User: What surface does this 86-residue minibinder cover on its target, the cyanophage baseplate Pam3 plug gp18 domain-containing protein from Paenibacillus?

Target: MAIIRIDKDLIPYSFDMDLGERTYTFEVRYNAAHDYFTVDLSEGDKPLALGVKLVWGLPLFESMETREFPLEVIVPYGDHPGELITWDTLGQSVHLHLGDDDGILI

Starting binder: SPRARRELRALQRLRKEVDEALEEADVGEVDRLLDEMLREVPSKAGFVETIKAYWNKTKGDAYKRSRFRDFAKMLFSRMAERLRAQ

The two are predicted to dock like this:
């Protein structure tokens, strides 16, 4: 089980991840007016999801039923269920976790 | 602590039963087991409530149940880690 590290000083920024033999691009944004984060997901030039809000215990892309999305479960959580994910808590008490299909590779 | 150890034993039993019920696509049994987990692992009720909420969104369809299985495994493992630390 791994943590996807978000560097808040770099936001907005993009990074690539190899998931399930495919490469996805994540773009991280922060809404300063309302103190929350979003993620955009794309594969190459193809946008797959835009503005997915980080919410404690809510897997990213949870409503997706297509093969285009990562099979790996990606979910922000920490030790305090229901905690708001804000500038002050992300990377501190809450982390973006990546489940793996097979813990052996990590 | 004795209480954390008792809850950890209950968690480990119940998570195995949830996994077995998912294998058999026994949706009603998963419902029952998560309710029992809420009673038997009260110190982690917030985690159980979150798992139940996602179960209710995903239980209607086999693909979504496989995503639930992976999600629950992550949170059950964190719950166990926290109970071991107590």
């Amino acid at each position: 089980m791994a943590i996807i590290r978000i560097d808040k000083d770099l936001i907005p920024y993009s990074f690539d991840m190899d998931l399930g033999e495919r490469t996805y691009t994540f773009e991280v944004r922060y809404n300063a007016a309302h103190d929350y984060f979003t993620v955009d997901l794309s594969e190459g030039d193809k946008p797959l999801a835009l503005g997915v809000k980080l919410v404690w215990g809510l897997p990213l892309f949870e409503s997706m039923e297509t093969r285009e999305f990562p099979l790996e479960v990606i979910v922000p959580y920490g030790d305090h269920p229901g905690e708001l994910i804000t500038w002050d808590t992300l990377g501190q008490s809450v982390h973006l976790h990546l489940g793996d299909d097979d813990g052996i590779l990590i | 602590s004795p209480r954390a150890r008792r809850e950890l034993r209950a968690l480990q039993r119940l998570r195995k039963e949830v996994d077995e019920a998912l294998e058999e696509a026994d949706v009603g049994e998963v419902d029952r087991l998560l309710d029992e987990m809420l009673r038997e692992v009260p110190s982690k009720a917030g985690f159980v409530e979150t798992i139940k909420a996602y179960w209710n969104k995903t239980k209607g369809d086999a693909y979504k149940r496989s995503r639930f299985r992976d999600f629950a495994k992550m949170l059950f493992s964190r719950m166990a880690e926290r109970l071991r630390a107590q």

Model: It covers a largely hydrophobic patch, formed by the target's strand residues Val73, Val75 and Tyr77 and loop residues such as Trp56, Pro59 and Leu71. The loops also carry acidic residues, including Glu62, Glu65 and Asp79. The binder lays helices 3 and 4 across this surface. All structures and binding outcomes here are computed, with none measured in an assay.

User: Each round is compared with the parent, the best design so far. Should the mutation F47K be avoided?

Model: Yes, predicted binding drops sharply. The binder's Phe47, on helix 3, rests against the target's Trp56, Asp79 and Pro81. With lysine, the binder cannot be placed reliably, which suggests that a flexible, charged chain is a poor substitute for the ring. The starting design remains the parent.

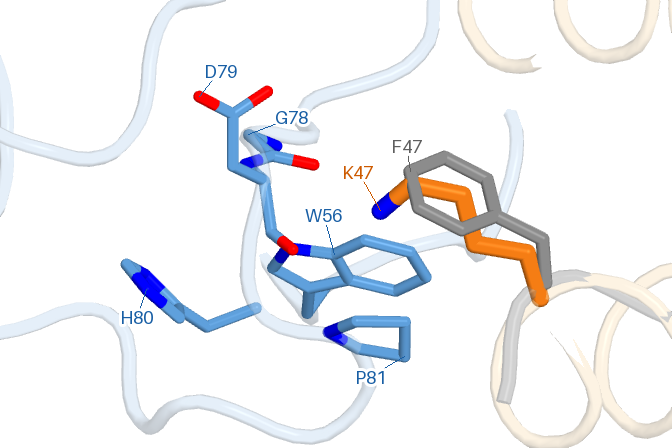
F47K is overlaid on the parent's pose, with the old side chain gray, the new one orange, and target residues including Trp56, Asp79 and Pro81 blue. Each close-up shows one of several predicted models, with close polar atoms joined by dashes; the description keeps to bonds found in a majority of the models.

User: How does R82L, on helix 4, look for binding?

Model: Promising: predicted binding improves greatly, and this becomes the parent. The binder's Arg82 touches the target's Asp79 and forms a salt bridge with it, while leucine keeps only the touch. The contacts alone don't explain why giving up a charge pair helps.

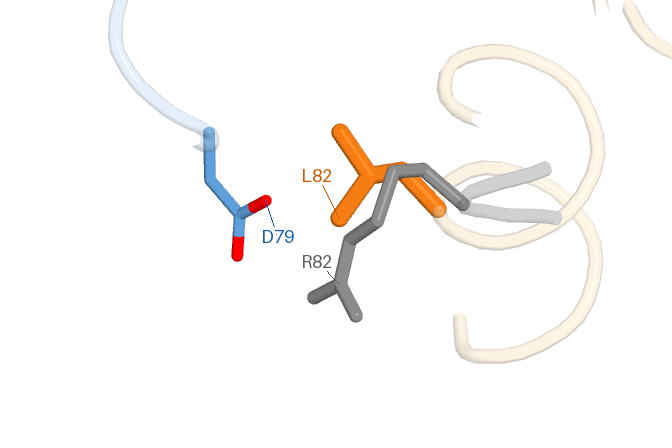
R82L is shown beside the target's Asp79.

User: Tell me whether L82H leaves the design binding better or worse than the parent.

Model: Worse, by prediction, so the binder keeps Leu82. Histidine still meets the target's Asp79 and adds a hydrogen bond to it. Perhaps a polar bond here, from histidine or arginine, fails to repay the cost of displacing water.

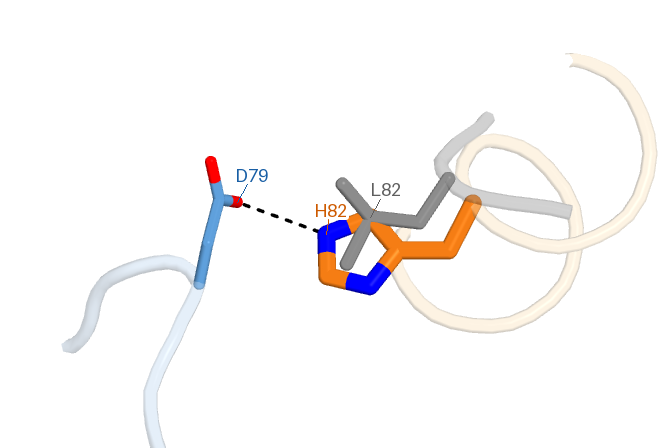
L82H appears next to the target's Asp79.

User: Is binding preserved, improved, or reduced following R67K?

Model: Preserved, in the model. The binder's Arg67, on helix 4, hydrogen-bonds to the backbone of target Leu71 and leans on Val73. Lysine bonds to the target's Pro70 backbone instead and touches Glu65 and Val73. Either long, positive side chain seems to suit this loop, and the parent stays.

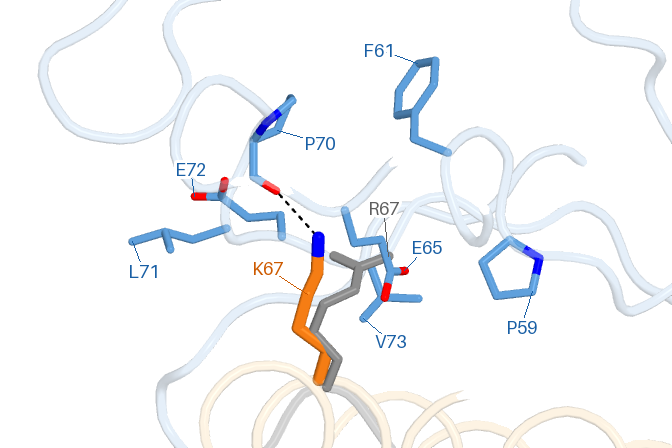
R67K is drawn among target residues including Glu65, Pro70, Leu71 and Val73.

User: Should L82S be avoided?

Model: Not necessarily; it's predicted to be neutral, and Leu82 stays. Serine gives up leucine's contact with target Asp79 and finds no lasting partner, while binder Arg67 loses target Val73. The earlier gain therefore probably owes more to removing arginine than to leucine's packing.

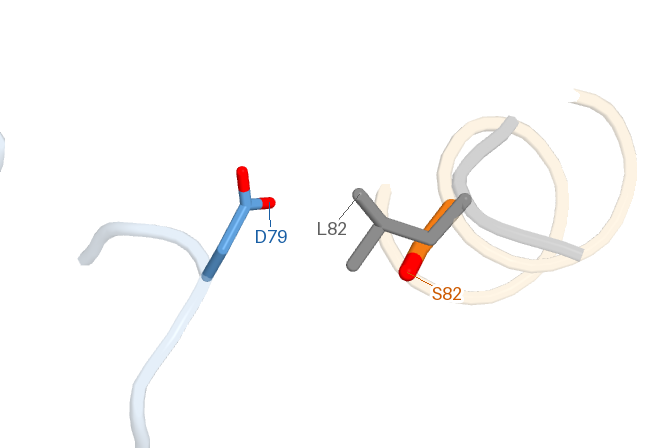
L82S is shown with the target's Asp79.

User: How does F71Q look for binding?

Model: Poor; modelled binding deteriorates, and the parent stands. The binder's Phe71, on helix 4, covers the target's Gly57, Pro59, Val73 and Val75. Glutamine hydrogen-bonds to the Gly57 backbone but no longer reaches Val73. Other contacts rearrange, with binder Tyr63 and Arg67 both releasing target Leu71. A polar amide probably fills this greasy site less well.

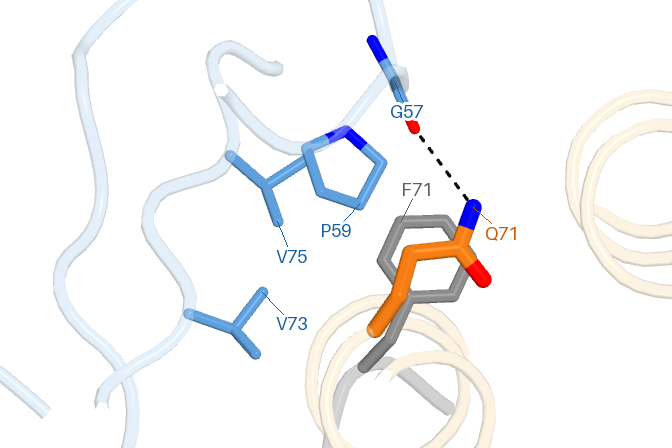
F71Q is drawn against the target's Gly57, Pro59, Val73 and Val75.

User: Does S77W leave binding better or worse than the parent's?

Model: Neither; computed binding looks about equal, so it isn't adopted. The binder's Ser77, on helix 4, only grazes target Met1, and tryptophan finds no stable contact despite its size. Nearby, binder Arg67 replaces Lys64 in a salt bridge with target Glu65, and binder Met74 loses target Val73.

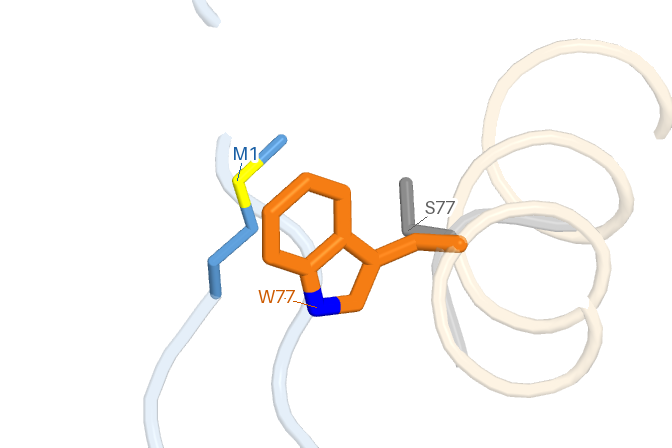
S77W appears with the target's Met1.

User: Is binding preserved, improved, or reduced following K64M, R67V and M74I together?

Model: Greatly reduced, the prediction says, and none of these helix 4 mutations is kept. Replacing binder Lys64 removes a salt bridge with target Glu65. Valine at 67 loses the hydrogen bond to target Leu71 and hardly reaches Val73. The binder's Met74 nestles among target Met1, Val73, Val75, Tyr77, His97 and Gly99, and isoleucine loses His97. Removing two positive charges near acidic loops may hurt, but no single mutation can be blamed.

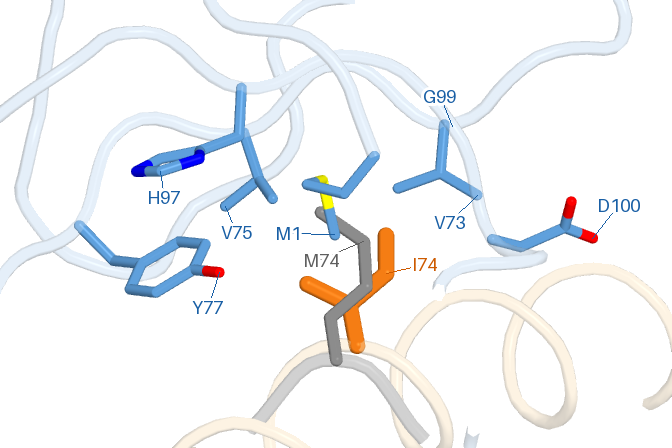
M74I is shown among target residues including Met1, Val73, Val75, Tyr77 and His97.

User: Should K57R be avoided?

Model: Not necessarily; the expected effect is neutral. The binder's Lys57, on helix 3, forms a salt bridge with target Glu62. Arginine keeps that bridge and adds some packing, so either positive group appears adequate. The parent retains lysine.

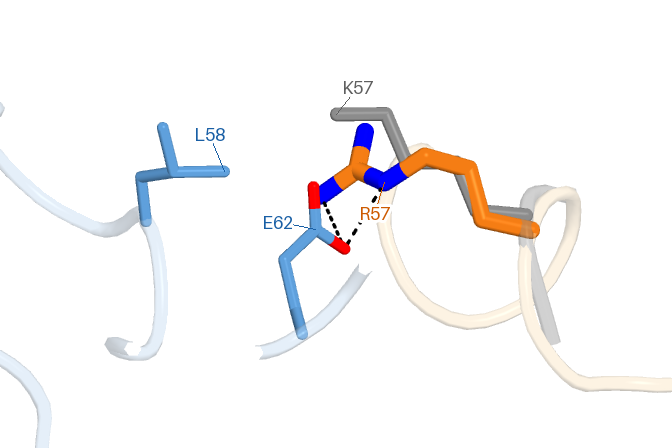
K57R is drawn beside the target's Leu58 and Glu62.

User: How does the combination of F71W, M74F and S77I look?

Model: Very poor; predicted binding deteriorates steeply, and the parent is unchanged. The binder's Trp71 keeps phenylalanine's partners and adds a hydrogen bond to the target's Gly57 backbone. Binder Phe74 loses target His97, and binder Ile77 merely brushes target Leu105. The target's Leu71 and Val73 also lose binder Tyr63 and Arg67, respectively. Two bulkier side chains may crowd the interface, though their effects aren't separated here.

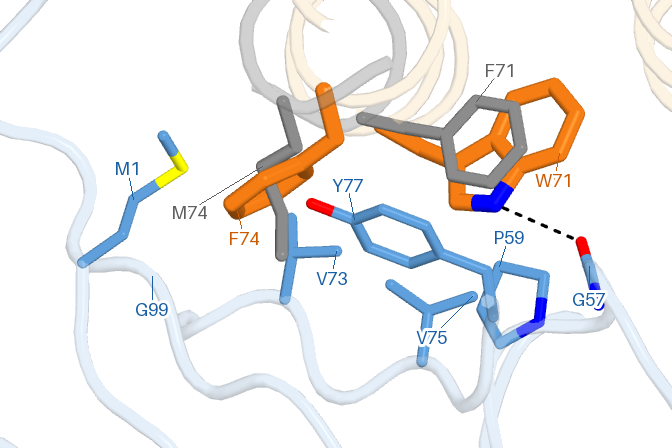
M74F and F71W appear with target residues including Gly57, Pro59, Val73, Val75 and Tyr77.

User: Tell me whether D70I, M74I and R78K together leave binding better or worse.

Model: Neither; modelled binding is about level, so the parent holds. On helix 4, the binder's Asp70 sits near the like charge of target Asp101, whereas isoleucine lies against target Leu71, Val73, Gly99, Asp100 and Asp101. Binder Ile74 loses target His97 and Gly99, while binder Lys78 keeps arginine's links to target Tyr77 and Asp79. Gains and losses may be cancelling.

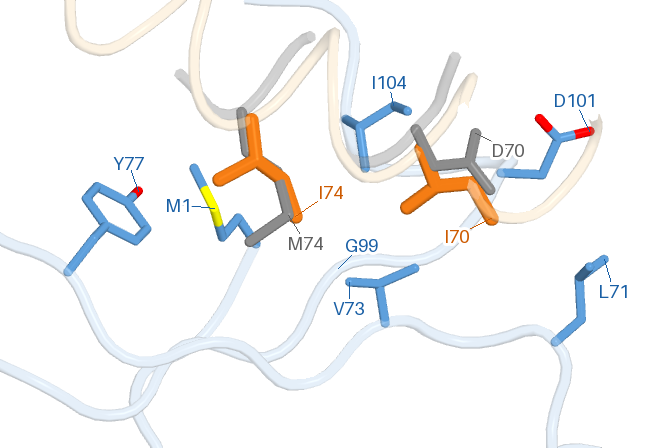
M74I and D70I are shown with target residues including Leu71, Val73, Tyr77, Gly99 and Asp101.

User: Is binding preserved, improved, or reduced following F47V?

Model: Reduced by a wide margin in the prediction, so the binder keeps Phe47. As with lysine, no dependable bound arrangement emerges. Valine is hydrophobic but probably too short to span the target's Trp56, Asp79 and Pro81, suggesting that the ring's size and shape matter.

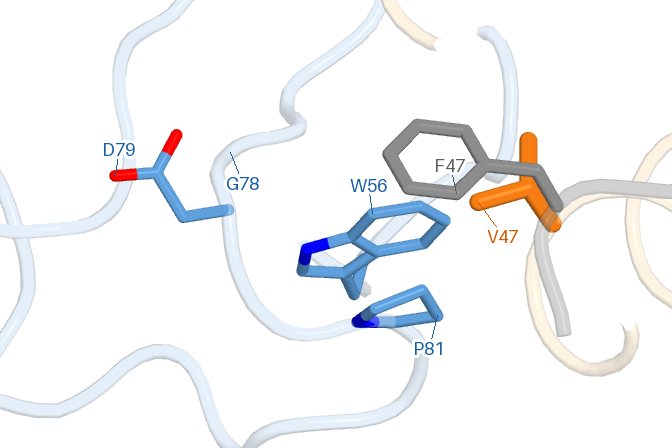
F47V is drawn with the target's Trp56, Gly78, Asp79 and Pro81.

User: Should R78K on its own be avoided?

Model: No, it boosts predicted binding and joins R82L in the parent. Like arginine, the binder's Lys78 lies along target Tyr77 and forms a salt bridge with Asp79. Elsewhere, binder Lys64 loses its bridge to target Glu65, so the contacts offer no clear reason for the gain. The result does suggest that D70I and M74I jointly offset this benefit in the earlier combination.

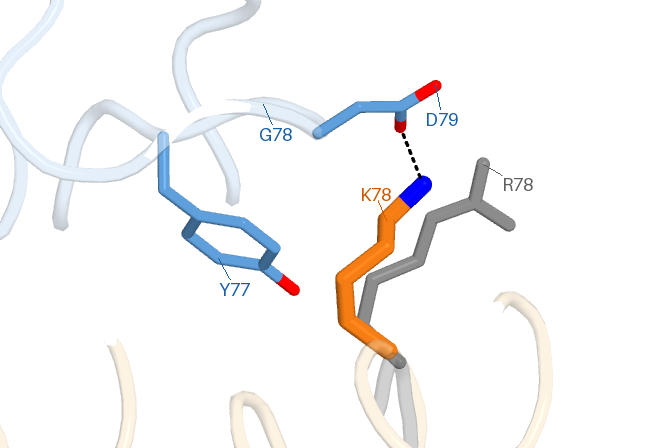
R78K appears beside the target's Tyr77, Gly78 and Asp79.

User: How does M74F look by itself?

Model: Poor; computed binding falls far below the parent's, and the binder keeps Met74. In this parent, methionine reaches the target's His97 and Leu98. Phenylalanine loses both, and the neighbouring binder Phe71 loses target Val73. A flexible, unbranched chain seems to fit these strands better than a rigid ring, which could also contribute to the earlier drop involving M74F.

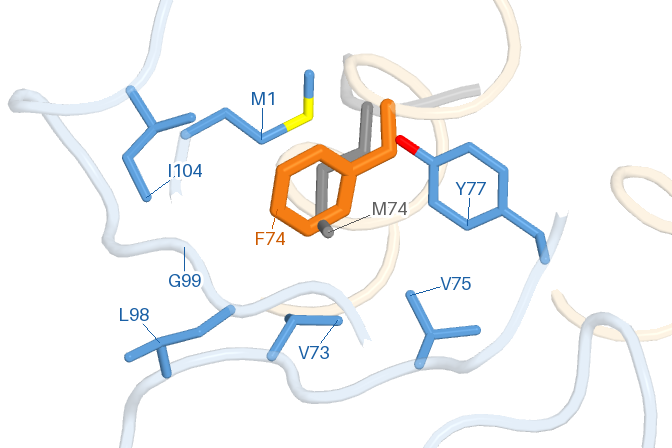
M74F is shown among target residues including Met1, Val73, Val75, Tyr77 and Leu98.

User: Tell me whether S66K leaves binding better or worse than the parent's.

Model: Neither; predicted binding looks about equal, and the parent stays. At this helix 4 position, serine and lysine both lack a persistent target contact, so the added charge apparently has little to act on.

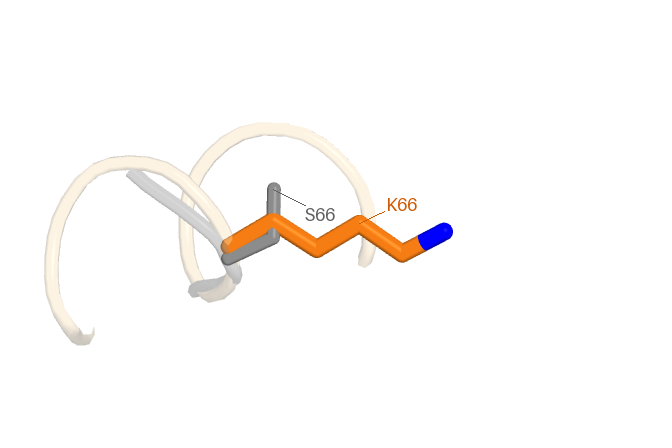
S66K is shown with no target residue near enough to draw.

User: Is binding preserved, improved, or reduced following K73G?

Model: Preserved, as modelled, and the mutation isn't carried forward. The binder's Lys73, on helix 4, has no settled partner in this parent, and glycine only skims target Asp101. Glycine tends to destabilize helices, but no cost to predicted binding shows here.

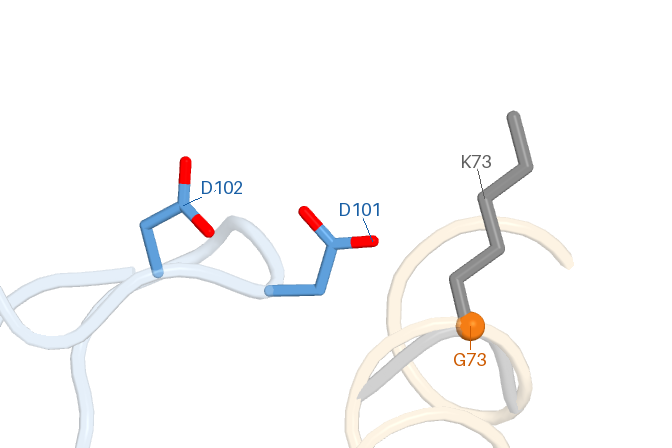
K73G is drawn near the target's Asp101 and Asp102.

User: Should combining S66K, R67K and D70I be avoided?

Model: No, it boosts predicted binding, and all three enter the parent. The binder's Lys66 now rests on target Leu71. At 67, lysine hydrogen-bonds to the target backbone at Pro70 and Glu72, where arginine uses Pro70 and Leu71, and it touches Glu65, Leu71 and Val73. Binder Ile70 replaces aspartate's glancing contacts with packing against target Leu71, Val73 and Gly99 through Asp101. Binder Tyr63 also gains a hydrogen bond to the target's Phe69 backbone.

S66K and R67K are each neutral alone, the latter in an earlier parent, so trading an acid for a hydrophobic residue at 70 plausibly contributes. But D70I never appears alone, and the credit belongs to the combination.

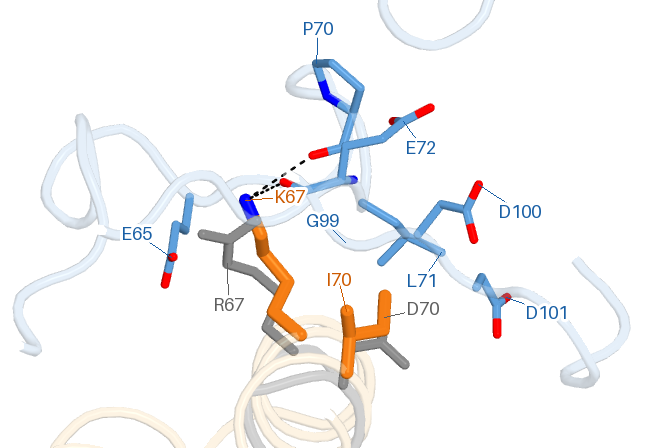
R67K and D70I appear with target residues including Glu65, Pro70, Leu71, Glu72 and Asp101.

User: Which design is best overall?

Model: The one carrying S66K, R67K, D70I, R78K and R82L. It is predicted to bind far better than the start, with a confidently modelled interface.

Final binder: SPRARRELRALQRLRKEVDEALEEADVGEVDRLLDEMLREVPSKAGFVETIKAYWNKTKGDAYKRKKFRIFAKMLFSKMAELLRAQ

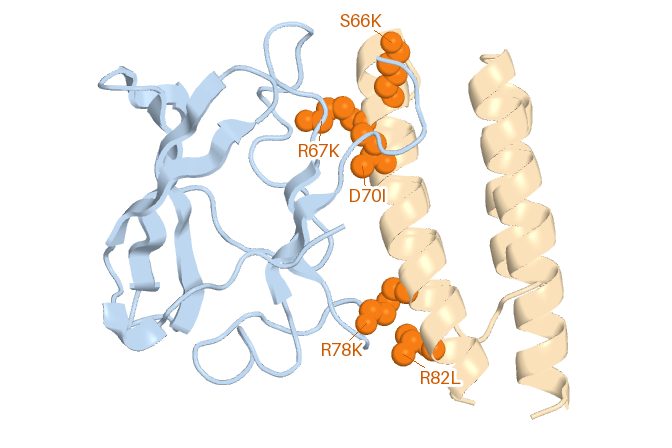
The whole final complex shows the target in pale blue and the binder in pale orange, with side chains that differ from the start as orange spheres.

User: What does this target want from a binder?

Model: The predictions favor a closely fitted hydrophobic centre: binder Phe47 against target Trp56 and Pro81, binder Phe71 over target Pro59, Val73 and Val75, and a flexible binder Met74 across the strands. The binder's Thr50, Tyr54, Tyr63 and Leu75 also make contacts, though no round tests them.

Around that centre, they favor positive binder side chains facing the acidic loops: lysine or arginine at 57, and lysine over arginine at 78. Lysines at 66 and 67 with isoleucine at 70 do well as a set. At 82, leucine or serine is preferred to arginine or histidine, while the single changes at 73 and 77 make little difference.

They argue against lysine or valine at 47, glutamine at 71, phenylalanine at 74, and combining K64M, R67V and M74I. An extra hydrogen bond or salt bridge does not by itself mean better predicted binding, as positions 71 and 82 show.